Student: The target is a DUF3253 domain-containing protein from Bacteria, and the binder is an antibody Fv.
Target: MKPSRRQIERTLLALAAERGSDKTFCPSEAARRLAPHAWRECMPQIRGAAIRLVAAGKLRCAQRGREVDPTDARGPLRFSIPLP
Starting Fv, heavy (H:) and light (L:) chains, each numbered sequentially: VH: EVQLQESGPSLVKPSQTLSLTCSVTGDDVDMNLLSWIRKFPGNKLEYMGYIDINGNTYYHPSLKSRISITRDTSKNQYYLQLNSVTTEDTATYYCASLLLYVWGAGTTVTVSS VL: DIVLTQSPATLSVTPGDSVSLSCRASQSVSNRLHWYQQKSHESPRLLIKYASTLQSGIPSRFSGSGSGTDFTLSINSVETEDFGMYFCQQAKKLPLTFGGGTKLEIK

The predicted pose of the binder on its target:
């Protein structure tokens, strides 16, 4: 069963909240939570949702410890909650 | 467009419980970090606490014995309960999203006999 | 608790003046410092997040600088709509705390 956009967004935000603003997570962690046996297949959807949450101001994106615009970055991305 | 609006009594007697509601439109309460903040006479702002995406709460230590923040996802509302109020709890109360930096209009609560 | 000390408490200026408002933290908050404006009978409005990032929709005459413990909000050429209260808020350590505010008023 394919996860909905809302289920993906909620999972990303729930992970971000669990980690706190001082830690980051990889989008594959959300994918494994949503579809443990097919998580690689969900990665484009998960990554797209994370990028949309950054645009909405609900996540921050980093690469190698530095904040980046995820639409401009290449390679692995990390996300965190922009707490408070 | 996300909007937050506080509602509740404007006058509460000492020793009673202050209960406020925040109604949220344009986004879901369980997709946000939702807080209560108050502004005292004299313009001092105090962060009271928040409820996170997972329903876990964090409270300011000075309020921890008296405060409760809860939510109702079906009504898309979240709530403040502050027990055993005194006149020192007189303030304007705001609900706010800590993720979106959006605040409600505020509601003034006076604690008086 | 991290204490934020804002100075001056009141700043009286003529429209067109440029001003700087100070916020000092009792311990490092790195860049986790936000600036809000609150006009009479309005809710607070975010101006600057993370010390120096201008919020969308905020005029470019506002800018922020600093890191660690010393932060500055600058307003280049104050306009009449800029009068009101200004608060800094730290977002590094719970509990979140606000500064005592600076009132910007017409001279």
């Amino acid at each position: 069963m394919k996860p909905s956009r809302r289920q993906i967004e909620r999972t990303l935000l729930a992970l971000a909240a669990e980690r706190g603003s001082d830690k980051t997570f990889c989008p594959s962690e959300a994918a494994r939570r949503l579809a443990p046996h097919a998580w690689r297949e969900c990665m484009p959807q998960i990554r797209g949702a994370a990028i949309r949450l950054v645009a909405a101001g609900k996540l921050r994106c980093a690469q190698r410890g530095r904040e980046v615009d995820p639409t401009d970055a290449r390679g692995p991305l990390r996300f965190s909650i922009p707490l408070p | 467009e996300v909007q937050l609006q506080e509602s509740g009594p404007s006058l509460v007697k000492p020793s009673q419980t202050l209960s406020l509601t925040c109604s949220v439109t344009g986004d879901d309460v369980d997709m946000n970090l939702l807080s209560w903040i108050r502004k005292f006479p004299g313009n001092k702002l105090e962060y009271m606490g928040y409820i996170d995406i997972n329903g876990n709460t964090y409270y300011h230590p000075s309020l921890k014995s008296r405060i409760s923040i809860t939510r109702d996802t079906s009504k898309n509302q979240y709530y403040l309960q502050l027990n055993s109020v005194t006149t020192e709890d007189t303030a304007t109360y705001y609900c706010a999203s800590l993720l979106l930096y959006v605040w409600g209009a505020g509601t003034t609560v006076t604690v008086s006999s | 608790d991290i204490v934020l000390t804002q100075s001056p408490a009141t700043l009286s200026v003529t429209p067109g003046d440029s001003v700087s408002l100070s916020c000092r933290a009792s311990q490092s908050v790195s860049n986790r410092l936000h600036w809000y404006q609150q006009k009479s009978h309005e809710s607070p409005r975010l101006l600057i997040k993370y010390a120096s990032t201008l919020q969308s929709g905020i005029p470019s005459r506002f800018s922020g600088s600093g890191s660690g413990t010393d932060f500055t909000l600058s307003i280049n050429s104050v306009e009449t709509e800029d009068f009101g209260m200004y608060f800094c808020q730290q977002a590094k350590k719970l509990p979140l705390t606000f500064g005592g505010g600076t009132k910007l008023e017409i001279k």

Tutor: Every structure and every binding outcome here is computed from models, and none has been tested at the bench.

Student: Characterise the effect on binding of H:D27N/H:L99E/L:Y50L, in CDR-H1, CDR-H3 and CDR-L2.

Tutor: Binding is predicted to suffer badly, so the starting Fv stays the working design. H:D27 had a salt bridge with target K58, H:L99 packed on K58, I81 and P82, and L:Y50 hydrogen-bonded to R60. The model finds no reliable placement for the variant. An acid at H:99, facing a largely greasy patch, is a plausible cause, though the three mutations can't be separated.

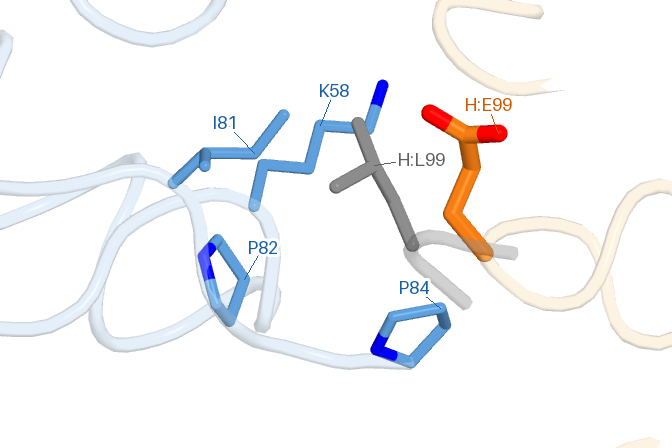
H:L99E near target K58, I81, P82 and P84, with the old side chain gray, the new one orange and the target blue. Throughout, dashed lines are the polar contacts of just the one model drawn; some don't hold up in repeat predictions, and the text doesn't count them.

Student: Would the H:Y50A/H:L98I/L:Y50W/L:L96I variant, changed in CDR-H2, H3, L2 and L3, be a stronger or a weaker candidate?

Tutor: Weaker, it seems, than the working design. L:W50 gains packing on E67 and P82 but gives up the tyrosine's hydrogen bond to R60. H:I98 shifts from P84 to K58 and P82, L:I96 still packs on P84, and H:A50 offers L83 almost nothing. The lost hydrogen bond may matter, but so may any of the others.

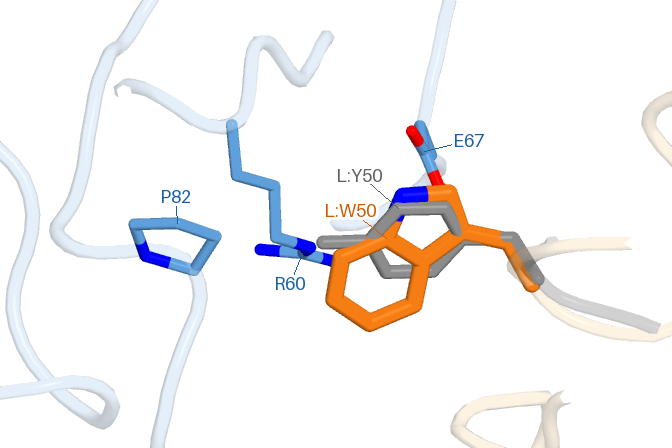
L:Y50W beside target R60, E67 and P82.

Student: With H:L33I/H:I53L/H:L99R, in CDR-H1, H2 and H3, is binding tightened or loosened?

Tutor: Much loosened, the model suggests. Before, H:L33 packed on I81 and L83, H:I53 packed on L13 and A14 with its backbone bonded to R10, and H:L99 covered K58, I81 and P82. The variant has no dependable pose. The likeliest culprit is arginine at H:99, a charge placed where a greasy side chain had been, beside K58. The other two swaps are mild.

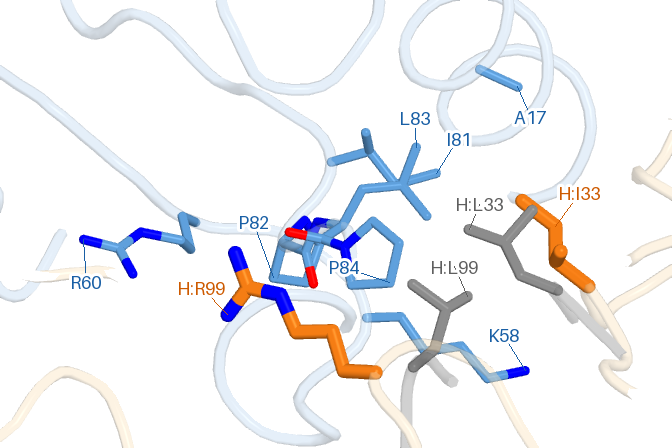
H:L99R and H:L33I near target residues including K58, I81, P82 and L83.

Student: Characterise the effect of H:D27E/H:D52A/H:Y101I/L:R32K, in CDR-H1, H2, H3 and L1.

Tutor: Binding is expected to suffer severely. H:E27 keeps the salt bridge with K58, and H:52 and H:101 touch little before or after. L:R32 had hydrogen-bonded to S21 and paired with D22; L:K32 instead sits near R60, positive beside positive. H:N54 also loses its contacts with A14. The lost D22 pairing may contribute, but the cause can't be pinned to one mutation.

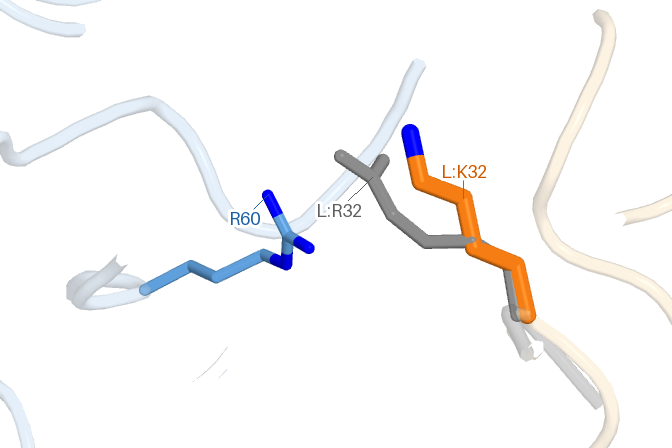
L:R32K near target R60.

Student: Would the H:L98N/L:R32K/L:T53I variant, in CDR-H3, L1 and L2, be a stronger or a weaker candidate?

Tutor: Stronger, it seems, so all three mutations carry forward. H:L98 had packed on P84; H:N98 hydrogen-bonds to the backbone of A56 and packs on G57 and K58. L:I53 now packs on E67 and V68, where threonine had no lasting contact. The Fv also shifts, letting L:N31 hydrogen-bond to E67. A polar side chain plausibly suits that exposed backbone. L:K32 still sits near R60, so this time the swap is at least tolerated.

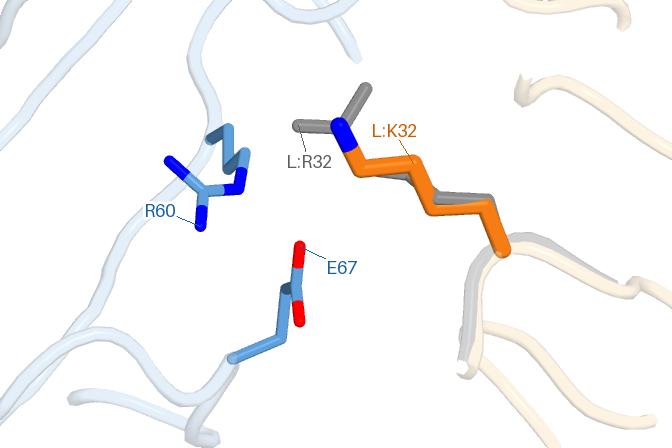
L:R32K near target R60 and E67.

Student: With H:Y101G/L:Y50H/L:I53L/L:L96F, in CDR-H3, L2 and L3, is binding tightened or loosened?

Tutor: Loosened, and by a lot, in the prediction. H:Y101 had packed on A56 and G57, and glycine has no side chain to replace it. L:H50 gains a hydrogen bond to E67 and L:F96 adds P84 to its packing on L83, yet L:L53 loses E67 and V68. The pose moves, and H:N98 drops its bond to A56. Lost packing at H:101 and L:53 probably outweighs the gains.

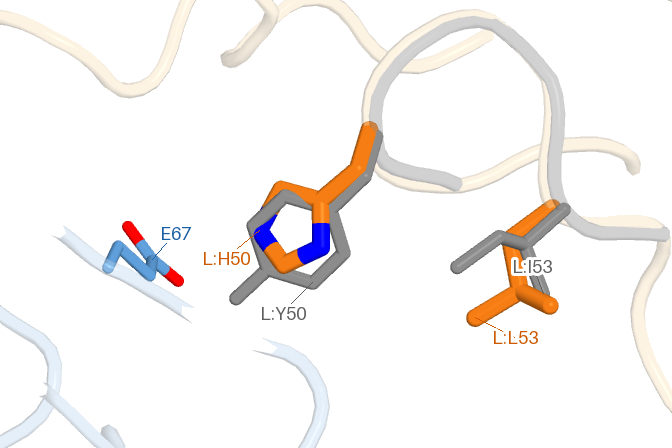
L:Y50H and L:I53L near target E67.

Student: Characterise the effect of H:M31L/H:N98L/H:L99G, one mutation in CDR-H1 and two in CDR-H3.

Tutor: Binding is predicted to suffer heavily against the working design. H:L31 keeps its backbone bond to K58 but no longer packs on R6 and E9. H:L98 swaps the A56 hydrogen bond for packing on P84, and H:G99 loses the firm packing on P82 and L83. Removing a large greasy side chain at H:99 likely hurts, though its share is unknown.

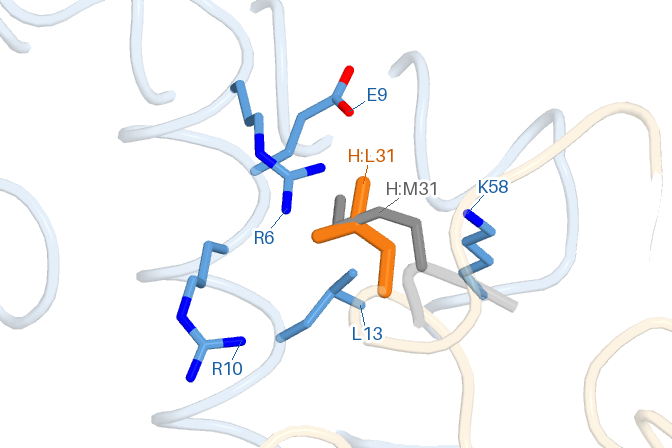
H:M31L near target R6, E9, R10, L13 and K58.

Student: Would the H:D30S/H:L99G/L:L94V variant, in CDR-H1, H3 and L3, be a stronger or a weaker candidate?

Tutor: Weaker, by prediction. H:D30 had a salt bridge with R10, and the uncharged H:S30 makes no stable contact. H:G99 again leaves P82 and L83 without good cover. L:94 merely grazes the target in either form. Losing a charge pair and a greasy contact together fits the result, without saying which costs more.

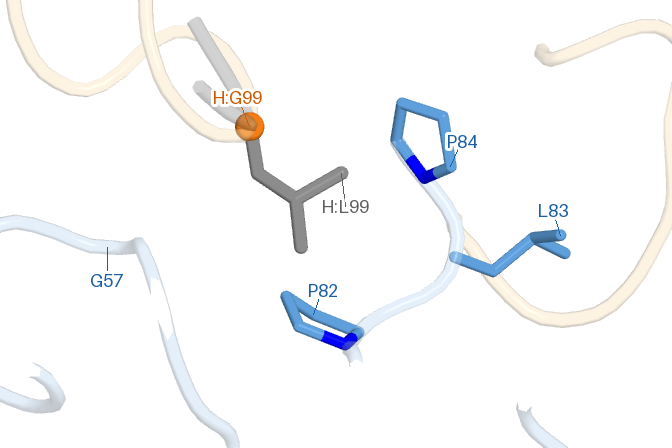
H:L99G near target G57, P82, L83 and P84.

Student: With H:D30K/H:N32H/L:Y50N, in CDR-H1 and CDR-L2, is binding tightened or loosened?

Tutor: Loosened, by the model's estimate. H:K30 puts a positive charge where aspartate had paired with the positive R10, so repulsion is a fair inference. L:N50 only brushes E67, where tyrosine had packed, and H:32 is peripheral throughout. The pose shifts too, and H:D27 loses its salt bridge with K58. New light-chain contacts with L83 and P84 don't appear to compensate.

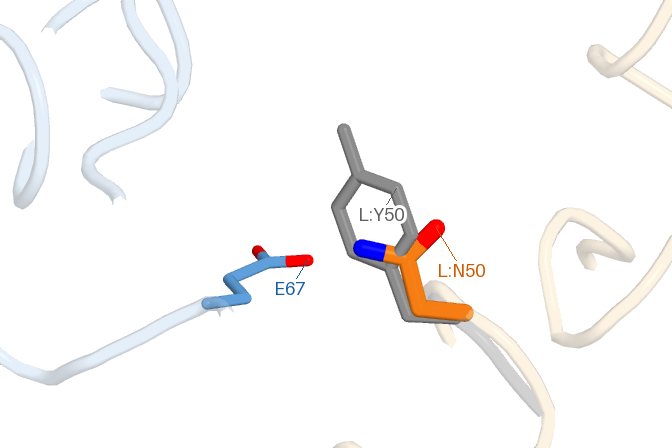
L:Y50N near target E67.

Student: Characterise the effect of H:Y50F/H:L99R/L:L94Q, in CDR-H2, H3 and L3.

Tutor: Binding is predicted to suffer greatly. H:R99 does find a salt bridge with E67 and packs on G57 and P82, but leucine's contact with L83 goes. H:F50 moves from L83 to P84, and L:94 stays marginal. One new charge pair seems a poor trade for greasy packing, although H:Y50F could share the blame.

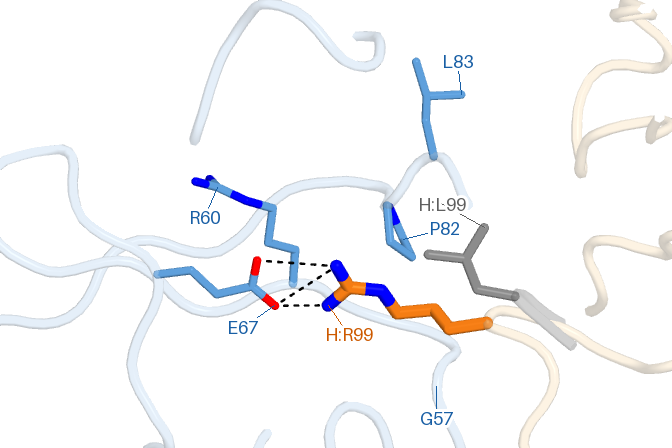
H:L99R near target G57, R60, E67, P82 and L83.

Student: Would the H:D27E/H:I53Q/L:K92F variant, in CDR-H1, H2 and L3, be a stronger or a weaker candidate?

Tutor: Weaker, it seems. H:D27 had paired with both R6 and K58; the longer H:E27 keeps only K58. H:I53 had packed on L13, and the polar H:Q53 holds nothing. L:92 scarcely meets P84 either way. Swapping a greasy side chain for a polar one beside a leucine is a reasonable explanation, with the lost R6 pairing as another.

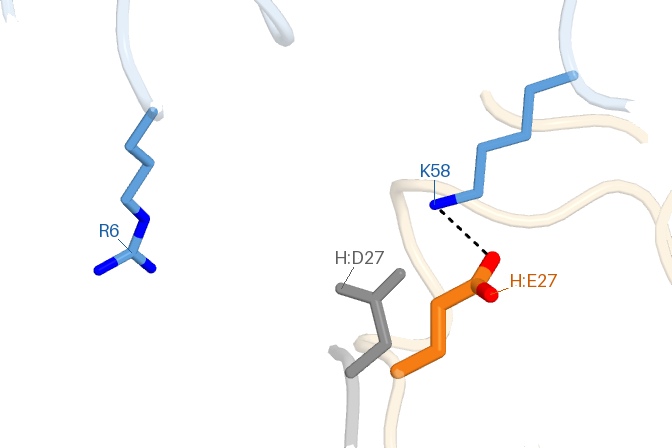
H:D27E near target R6 and K58.

Student: With H:D28S/H:N32Y/L:Y50S, in CDR-H1 and CDR-L2, is binding tightened or loosened?

Tutor: Loosened, the prediction says. L:S50 is too small to replace tyrosine's packing on E67, while H:28 and H:32 make only slight contacts before and after. The pose shifts: H:N54 regains its bond to the backbone of A14, but H:D27 loses K58 and H:L33 loses L83. The small serine at L:50 may be to blame, but that remains unproven.

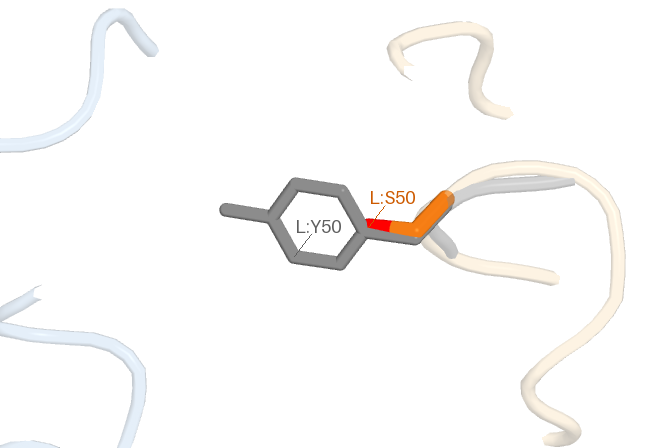
L:Y50S, with no target residue close enough to be drawn.

Student: Characterise the effect of H:D28Q/L:K32Y/L:L96V, in CDR-H1, L1 and L3.

Tutor: Binding is expected to suffer. L:Y32 looks attractive on its own, replacing lysine's like-charge contact with a hydrogen bond to R60 and packing there. But the smaller L:V96 no longer packs on L83, and H:L33, H:Y50 and H:L99 lose L83 as well. Weaker cover of that leucine probably outweighs the gain at R60.

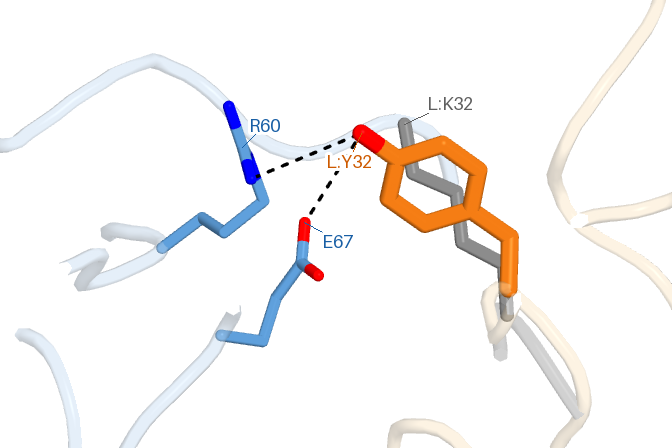
L:K32Y near target R60 and E67.

Student: Would the H:N98D/L:N31Q/L:Y50F variant, in CDR-H3, L1 and L2, be a stronger or a weaker candidate?

Tutor: Much weaker, it seems. H:D98 gains a salt bridge with K58 but loses asparagine's hydrogen bond to the A56 backbone. L:Q31 loses the bond to E67, while L:F50 packs on both R60 and E67. The two lost hydrogen bonds are the likelier problem, since phenylalanine keeps its packing.

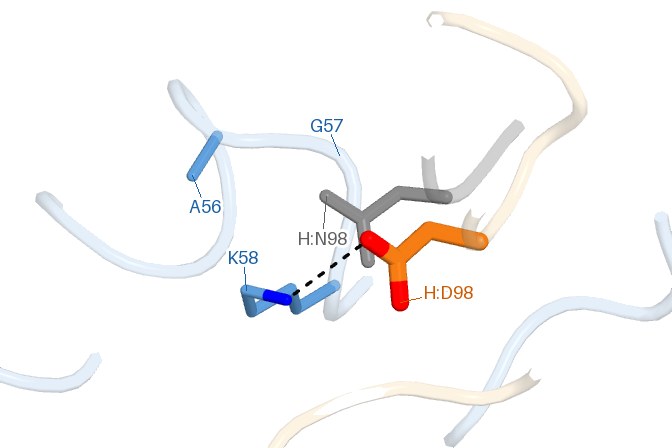
H:N98D near target A56, G57 and K58.

Student: With H:D27E/H:D30Y/L:Y50R, in CDR-H1 and CDR-L2, is binding tightened or loosened?

Tutor: Much loosened, by the look of the model, which can't place this variant with any certainty. The working design had H:D27 paired with R6 and K58, H:D30 with R10, and L:Y50 packed on E67. H:D30Y removes a negative charge from a positive patch, a plausible cause, but without a trustworthy pose the contacts can't settle it.

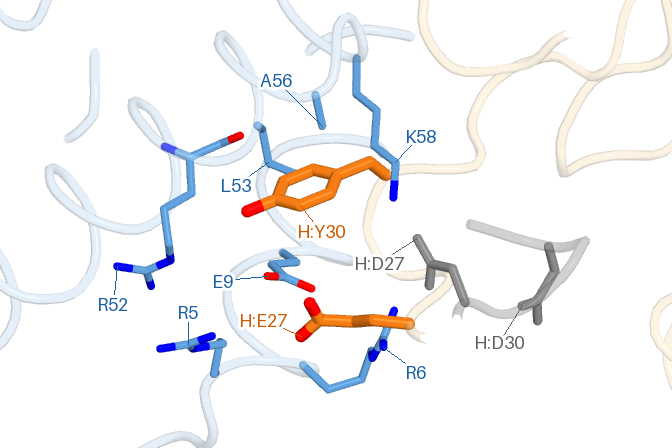
H:D30Y and H:D27E near target residues including R6, E9 and K58.

Student: Characterise the effect of H:L100G/L:N31D/L:A91L/L:K92Q, in CDR-H3, L1 and L3.

Tutor: Binding is predicted to improve, and all four mutations join the working design. H:100 has no stable contact before or after, and L:91 and L:92 still only skim P84. L:D31 packs on E67 and hydrogen-bonds to its backbone, despite two negative charges sitting close. H:Y101 gains A55 and L:I53 gains D69, though H:N98 and H:L99 each lose a contact. The contacts don't single out a reason.

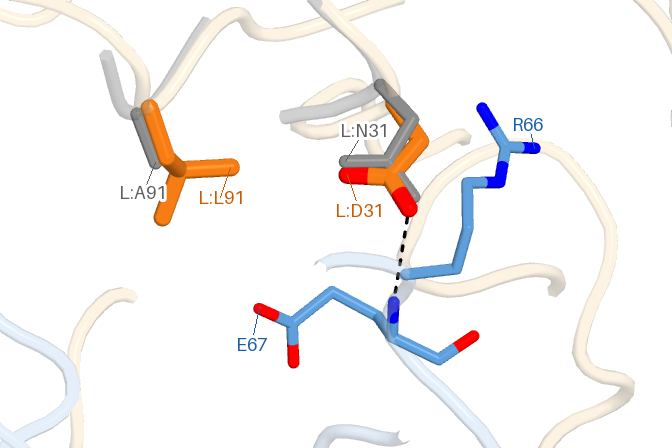
L:N31D and L:A91L near target R66 and E67.

Student: Would the H:L33I/L:D31R/L:Q55M variant, in CDR-H1, L1 and L2, be a stronger or a weaker candidate?

Tutor: Stronger, it seems, and these three carry forward too. H:I33 packs on L83 just as leucine did. L:R31 leaves E67 and packs on R66, trading one like-charge pair for another, so charge alone doesn't explain the gain. L:M55 makes no lasting contact. The source of the improvement stays open.

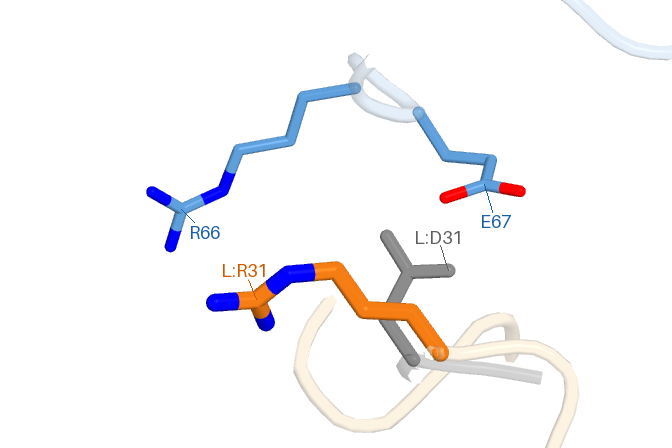
L:D31R near target R66 and E67.

Student: With H:M31L/H:N98L/L:R31N/L:L91N, in CDR-H1, H3, L1 and L3, is binding tightened or loosened?

Tutor: Loosened, and strongly, in the prediction. H:L31 keeps R10, L13 and its backbone bond to K58 but gives up R6 and E9. H:L98 packs on P82 and L83 in place of the A56 hydrogen bond, and H:L99 loses L83. L:N31 has little left to hold, though L:N91 gains a bond to the P82 backbone. Losing asparagine's polar contact at H:98 may well be costly.

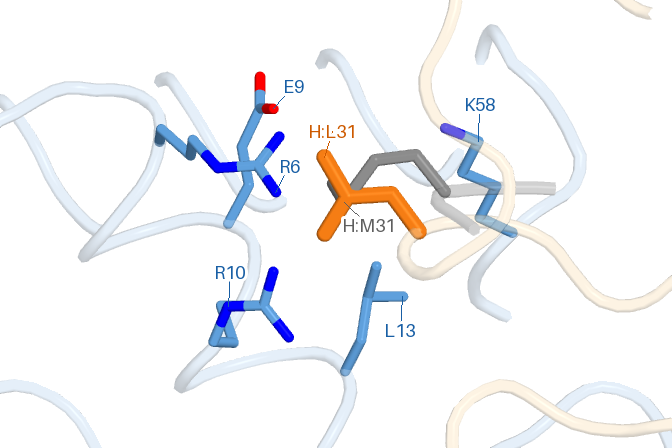
H:M31L near target R6, E9, R10, L13 and K58.

Student: Which design comes out on top, and what has changed in it?

Tutor: The H:L33I/L:D31R/L:Q55M variant remains the best, with predicted binding far stronger than the start. It carries H:L33I, H:L98N and H:L100G, plus L:N31R, L:R32K, L:T53I, L:Q55M, L:A91L and L:K92Q.
Final Fv: VH: EVQLQESGPSLVKPSQTLSLTCSVTGDDVDMNILSWIRKFPGNKLEYMGYIDINGNTYYHPSLKSRISITRDTSKNQYYLQLNSVTTEDTATYYCASNLGYVWGAGTTVTVSS VL: DIVLTQSPATLSVTPGDSVSLSCRASQSVSRKLHWYQQKSHESPRLLIKYASILMSGIPSRFSGSGSGTDFTLSINSVETEDFGMYFCQQLQKLPLTFGGGTKLEIK

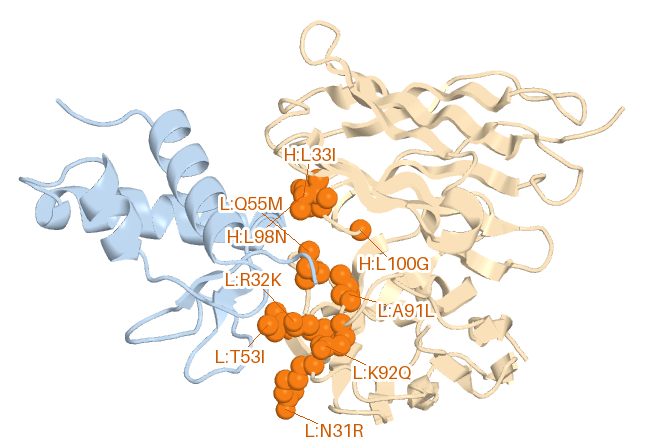
The whole final complex, with the target pale blue, the binder pale orange and the side chains that differ from the start as orange spheres.

Student: So what does this target want from a binder?

Tutor: The predictions favor acids in CDR-H1, where H:D27, H:D28 and H:D30 face K58, R6 and R10. Every replacement tried there came in a losing combination, even glutamate at H:27, which could keep K58. Next to them, H:M31 spans R6, E9, R10 and L13 better than leucine does.

Greasy side chains are favored against L13 and the P82 to P84 stretch: isoleucine at H:53, leucine at H:99, and leucine or isoleucine at H:33. Glutamate, arginine and glycine at H:99 all lost, so avoid charge or empty space there. H:N98 is favored for its bond to the A56 backbone; leucine and aspartate did worse in company. H:Y101 usefully covers A55 to G57.

On the light chain, keep tyrosine at L:50, since none of its many replacements appeared in a winning step, and isoleucine at L:53, beside E67 and V68. L:31 is less clear: aspartate and then arginine came with gains, for reasons the contacts don't reveal. Because mutations were always tested in groups, treat each preference as a lead to test singly.